Mutating a nanobody against a DUF4307 protein

The starting design is a 126-residue nanobody that lies with its CDR3 loop along a strand of its target, a DUF4307 domain-containing protein from Candidatus Phosphoribacter hodrii. All structures and binding changes here are a computer model's predictions, not measurements.

Target (possibly one domain of the protein): MSSQRPRITPGTGKWWALGIAFTLAFTGFASWKVLSVADQAIDVTLTAVSVVDDRTTVVTFDLHRPPAQAVVCTVQAQDQRKAVVGTVTVDLPPATERTTTHQVTVKTTTRAFTGLVHDCVRA

Starting nanobody: QVQLVESGGGPVEAGGSLRLSCAASGRTYSNLVMAWFRQAPGKEREFLSVLLMGTDTTSIADSVKGRFTMSRDPAKITVYLQMNGLKPEDTAVYYCAAVRIHGYLRLDDPDNYDDWGQGTQVTVSS

The predicted pose of the binder on its target:
Amino acid sequence: MSSQRPRITPGTGKWWALGIAFTLAFTGFASWKVLSVADQAIDVTLTAVSVVDDRTTVVTFDLHRPPAQAVVCTVQAQDQRKAVVGTVTVDLPPATERTTTHQVTVKTTTRAFTGLVHDCVRA
Amino acid sequence: QVQLVESGGGPVEAGGSLRLSCAASGRTYSNLVMAWFRQAPGKEREFLSVLLMGTDTTSIADSVKGRFTMSRDPAKITVYLQMNGLKPEDTAVYYCAAVRIHGYLRLDDPDNYDDWGQGTQVTVSS
Repeated sequence: MSSQRPRITPGTGKWWALGIAFTLAFTGFASWKVLSVADQAIDVTLTAVSVVDDRTTVVTFDLHRPPAQAVVCTVQAQDQRKAVVGTVTVDLPPATERTTTHQVTVKTTTRAFTGLVHDCVRA
Repeated sequence: QVQLVESGGGPVEAGGSLRLSCAASGRTYSNLVMAWFRQAPGKEREFLSVLLMGTDTTSIADSVKGRFTMSRDPAKITVYLQMNGLKPEDTAVYYCAAVRIHGYLRLDDPDNYDDWGQGTQVTVSS
């Protein structure tokens, strides 16, 4: 009595081939989707916060985006209690470079402790 | 390193005016910050004004607001401090300072500035 494990019999081979083909197609599709999403991503890197006076803070950041994508960013200044003491919305037009540096002046009601880029969205 | 040279100080009568200049040279940057401080005898350095080259943002200390104005030469990295209505209390050594924007900076704190000029004496007689 010799029974090969059911890895190689007529008819089973095509099921194994279909399983392998599906796995490769799924992996390839998933990989393509991940790379496509990464290519369309909008990312912001905060590079500096300069507290100028009791009413003024300058936030410096790098914007990473698809080159032709116009972006609108909301920039905030916060006090030590993380209360928002100033906010400004800036329109950032399309650029030829994927990464651009921006300095945004935020007027505040009181002296800020820090600043941040709250979000950036497609225009 | 940024090299800073102040000029324009000297004696002046009360109520008079002076314009101080600070020329920057060496390794300069578009994100450079330049500021004016003063130090009277026996006192700590006092913040007067700051200008951010990248945004042309300025600030003047409340103690001298309305009398002092900071400006820049658009063609070169030179800043000016126009001082009007001078009082004997304004007698001090006036310093120019510079720093490149990075990380987190409070721009009215002299400890945040990397490069300093030699200082220029302003003496206001009564």

Numbering runs sequentially along each chain, not by an antibody scheme. In CDR3, Gly103, Leu105 and Leu107 form backbone hydrogen bonds along target Val49 and Val51, much as neighbouring strands do in a sheet. Tyr104 rests against both valines and target Phe113, while Arg106 and Asp108 lie near target Arg111. From CDR2, Leu52 covers target Val52 and Val58, Thr55 meets Gln103, and Ser59 hydrogen-bonds to Asp53.

Each mutant is compared with the template, the best design so far.

1. Q: What happens when L52S and S59V in CDR2 are combined with D108T in CDR3? A: Predicted binding is much weaker, and the model finds no reliable placement. Binder Leu52 loses the bulk that covered target Val52 and Val58, valine lacks Ser59's hydroxyl for target Asp53, and threonine cannot replace Asp108's salt bridge to target Arg111. Any of these could be responsible.

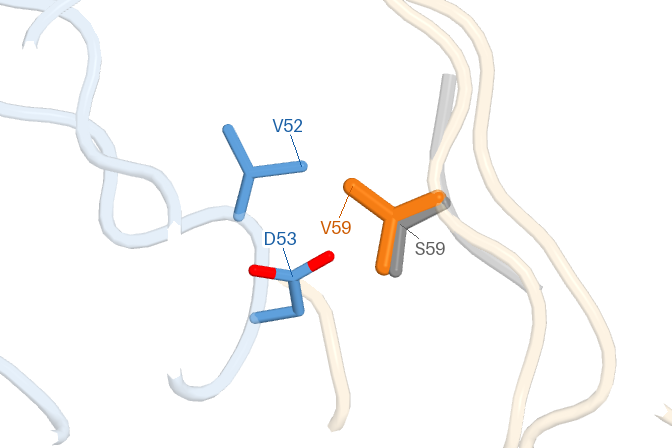
S59V laid onto the template's pose near target Val52 and Asp53, with the old side chain gray, the new one orange and target residues blue. Dashes in these pictures mark polar contacts in a single prediction; some don't hold up in repeat predictions, and the text doesn't count them.

2. Q: How does V50A in CDR2 fare with L105F and R106W in CDR3? A: Predicted binding drops sharply, again without a trustworthy pose. In the template, Val50 only grazes target Val52, Leu105 pairs with the target strand, and Arg106 sits near target Arg111. Adjacent new aromatic rings might crowd the site, but the mutations cannot be judged separately.

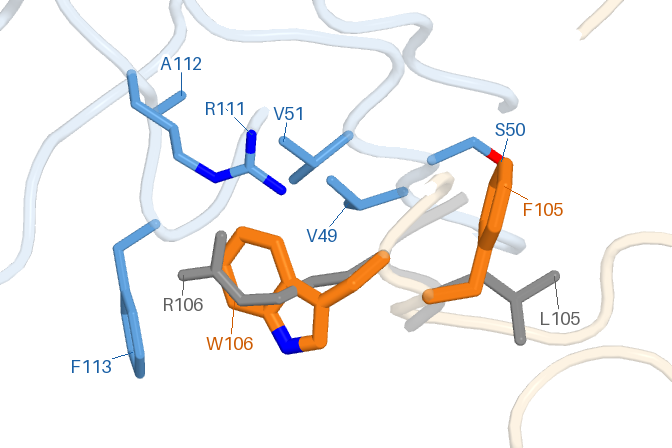
L105F and R106W laid onto the template's pose near target Val49, Val51, Arg111 and Phe113.

3. Q: What about D56G in CDR2 with H102G and L105N in CDR3? A: The mutant's predicted binding is weaker. Binder position 56 has no lasting contact either way, and Gly102 brushes target Thr47 and Ala48 as histidine did. Asn105 keeps the backbone bonds and adds contact with target Ser50. The contacts don't explain the decline, though added glycines may loosen the loops.

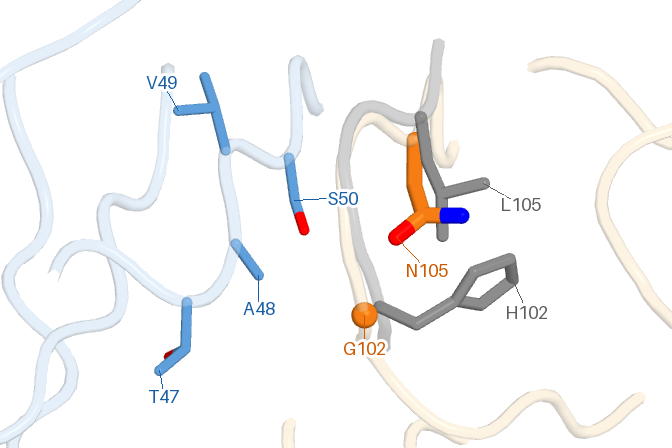
L105N and H102G beside target Thr47, Ala48, Val49 and Ser50.

4. Q: What does H102N do alone? A: It makes predicted binding far weaker, leaving the pose uncertain. Binder His102 only skims target Thr47 and Ala48, so lost contacts hardly account for such a large effect.

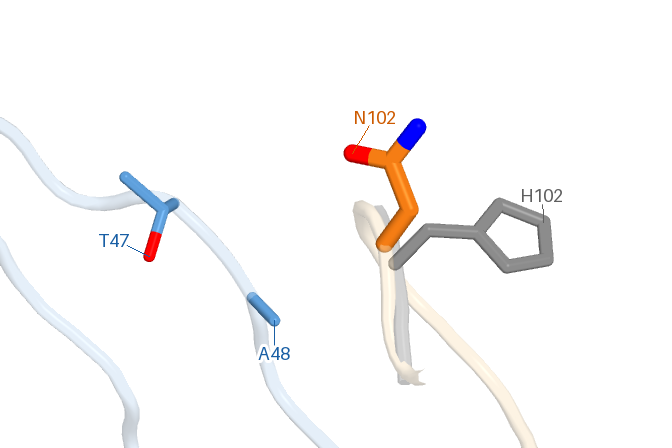
H102N beside target Thr47 and Ala48.

5. Q: How does L105Y, in the middle of CDR3, compare? A: Predicted binding weakens. Tyrosine keeps leucine's backbone bonds to target Val49 and Val51, but its larger ring gains no contact.

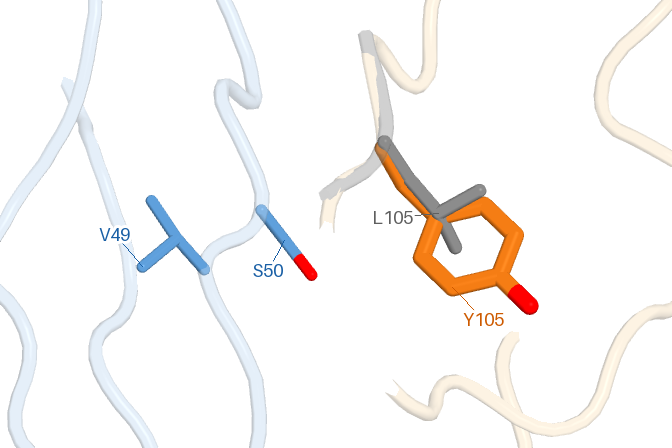
L105Y near target Val49 and Ser50.

6. Q: And L105H, with a smaller, polar ring? A: This too gives weaker predicted binding. The same backbone bonds persist, so the difference may lie in how the side chain supports the loop's shape.

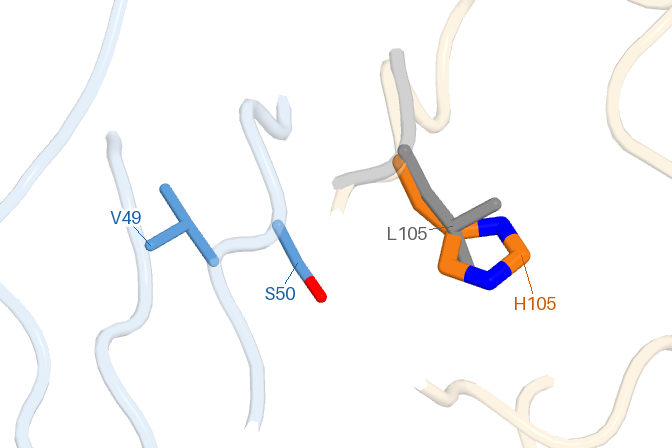
L105H near target Val49 and Ser50.

7. Q: What follows from S59K in CDR2? A: Predicted binding becomes much weaker, and no dependable pose emerges. Lysine could in principle attract target Asp53, but the binder's small serine already hydrogen-bonds and nestles against it. A long side chain probably fits poorly here.

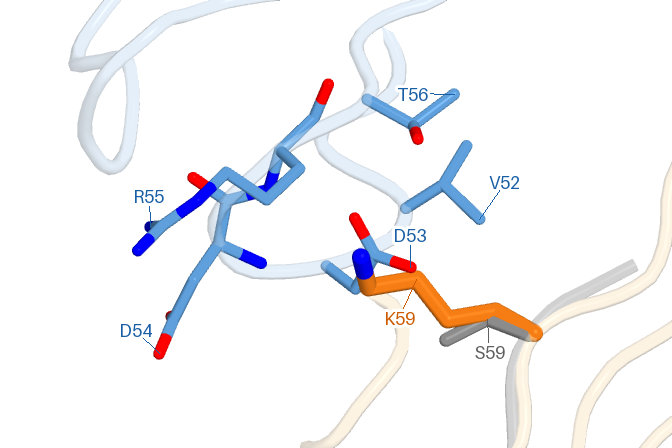
S59K laid onto the template's pose near target Asp53, Asp54 and Arg55.

8. Q: What is the effect of R106Y in CDR3? A: Predicted binding is stronger, and this mutant becomes the template. Arginine placed a positive charge near target Arg111. Tyrosine instead lies against target Val51 and hydrogen-bonds to the backbone of Phe113. Both relief of repulsion and the new contacts plausibly help. Binder Tyr104, which previously made those contacts, now keeps just target Val49.

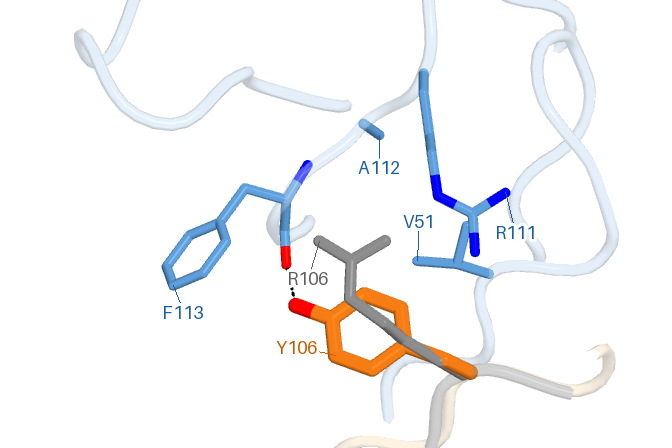
R106Y among target Val51, Arg111, Ala112 and Phe113.

9. Q: How does H102N behave now that Tyr106 is present? A: Predicted binding is weaker than the template's. Asparagine touches target Thr47 and Ala48 as lightly as histidine, and binder Gly103 even gains a backbone bond to Thr47. The contacts offer no reason for the loss.

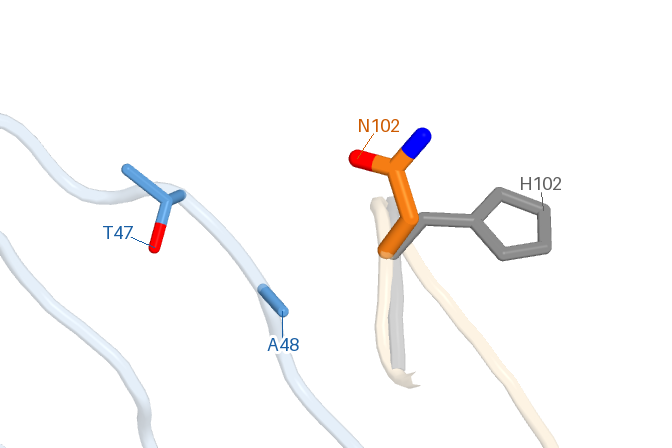
H102N in the Tyr106 design, beside target Thr47 and Ala48.

10. Q: What if H102N comes with Y29S in CDR1 and Y104L in CDR3? A: The trio strengthens predicted binding, and all three mutations enter the template. Binder position 29 has no steady contact before or after, Asn102 remains peripheral, and Leu104 covers target Val49 as tyrosine did. Gly103 again bonds to target Thr47, while binder Thr57 leaves target Val52. Since H102N alone was unfavourable, the gain seems to need at least one of its companions. Leucine may fit better beside Tyr106, but no mutant isolates that.

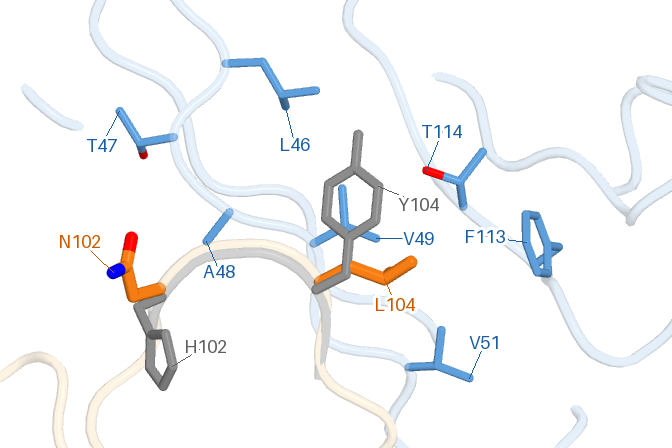
Y104L and H102N near target Thr47, Ala48, Val49 and Val51.

11. Q: What does L105E do to this template? A: Much weaker binding is predicted. The backbone bonds to target Val49 and Val51 survive, and binder Thr57 and Ile101 gain contact with target Val58 and Ala48, respectively. Glutamate finds no charged partner, so partly shielding it from water may be costly.

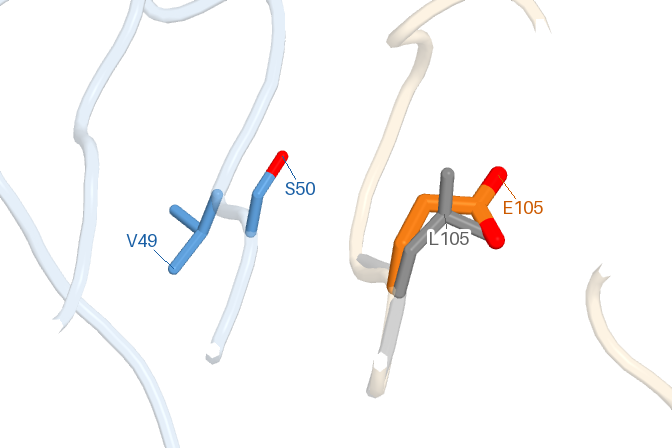
L105E near target Val49 and Ser50.

12. Q: And the shorter acid, L105D? A: Predicted binding is weaker here as well. The backbone bonds remain, and binder Ile101 again reaches target Ala48. Aromatic, polar and acidic replacements have all fallen short, suggesting that leucine's nonpolar, branched shape matters in a way the contacts don't reveal.

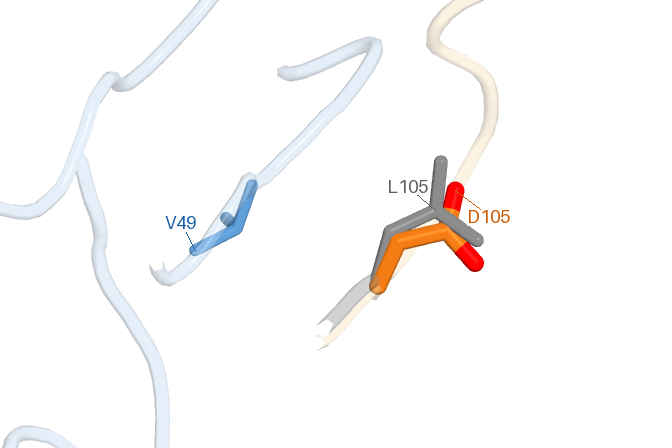
L105D beside target Val49.

13. Q: What comes of L107I, a swap between isomers in CDR3? A: Predicted binding falls steeply. Isoleucine keeps the backbone bond to target Val51 and the contact with Val52, but loses leucine's packing against Ser50 and Val51. Branching nearer the backbone probably spoils the fit. Elsewhere, binder Thr57 and Ile101 gain contacts, and Asp108 no longer sits near the like-charged target Asp54, yet these shifts don't compensate.

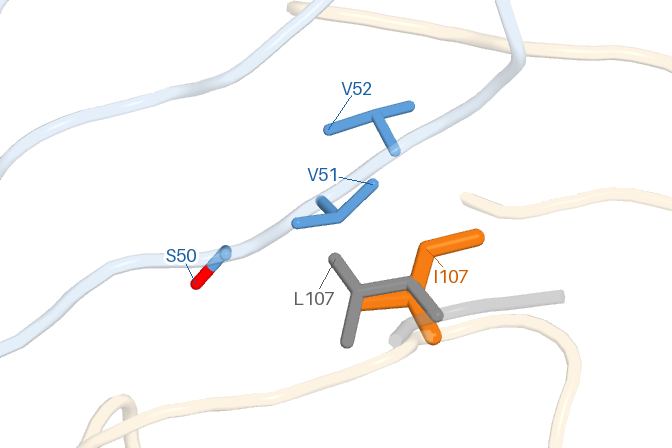
L107I against target Ser50, Val51 and Val52.

14. Q: How does Y113F, late in the binder's CDR3, turn out? A: Predicted binding is essentially unchanged, and the template stays. Neither ring makes lasting contact with the target, so the hydroxyl appears to matter little.

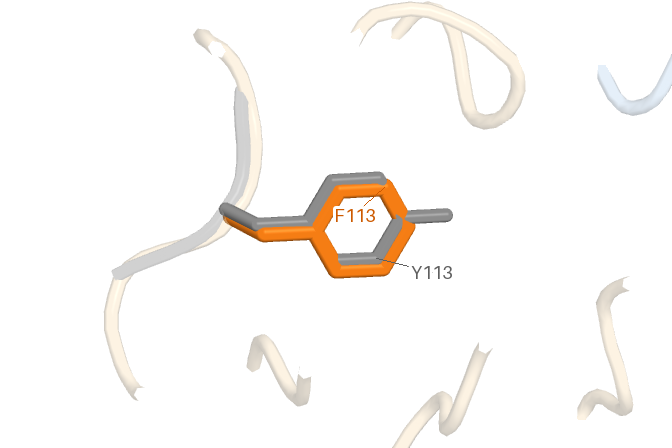
Y113F, with no target residue close enough to be drawn.

15. Q: What happens with S59N in CDR2 plus L107F and D108Y in CDR3? A: Predicted binding is far weaker, and the model cannot settle on a pose. The mutations enlarge binder Ser59 at target Asp53, put a ring where Leu107 fits along the strand, and remove Asp108's salt bridge to target Arg111. Their individual costs are unknown.

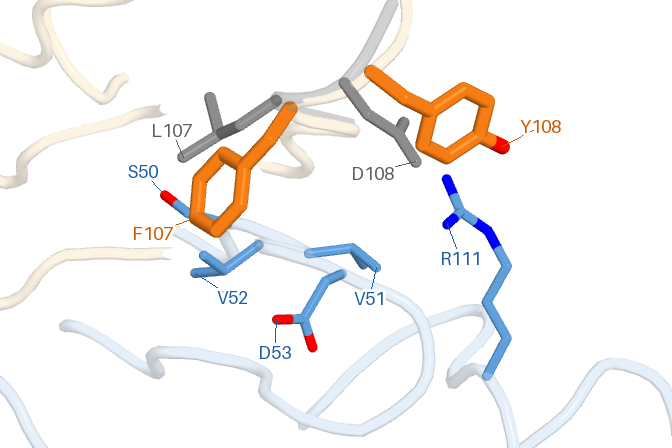
D108Y and L107F laid onto the template's pose near target Ser50, Val51, Val52, Asp53 and Arg111.

The best design overall is mutant 10, carrying Y29S, H102N, Y104L and R106Y. Its interface is confidently modelled, and its predicted binding is much stronger than the starting design's.

Final nanobody: QVQLVESGGGPVEAGGSLRLSCAASGRTSSNLVMAWFRQAPGKEREFLSVLLMGTDTTSIADSVKGRFTMSRDPAKITVYLQMNGLKPEDTAVYYCAAVRINGLLYLDDPDNYDDWGQGTQVTVSS

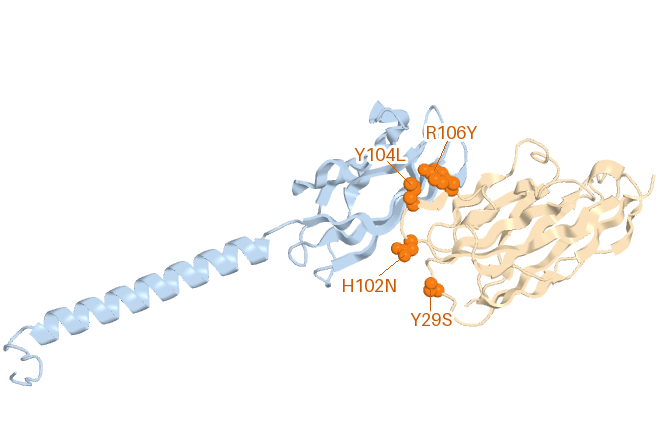
The final complex, with the target pale blue, the binder pale orange and side chains that differ from the start as orange spheres.

So what does this target want? The predictions favor a CDR3 whose backbone, at Gly103, Leu105 and Leu107, pairs with target Thr47, Val49 and Val51. They favor leucine at binder positions 105 and 107, a nonpolar side chain at 104 over target Val49, and tyrosine at 106 to reach target Val51 and Phe113. Small Ser59 suits target Asp53. Leu52 against target Val52 and Val58, and Asp108 opposite target Arg111, also look worth keeping, though neither was changed alone.

The predictions disfavor arginine at binder position 106, lysine at 59, isoleucine at 107, rings or acids at 105, and H102N on its own. Intact backbone hydrogen bonds are not enough: several mutants keep them and still have weaker predicted binding.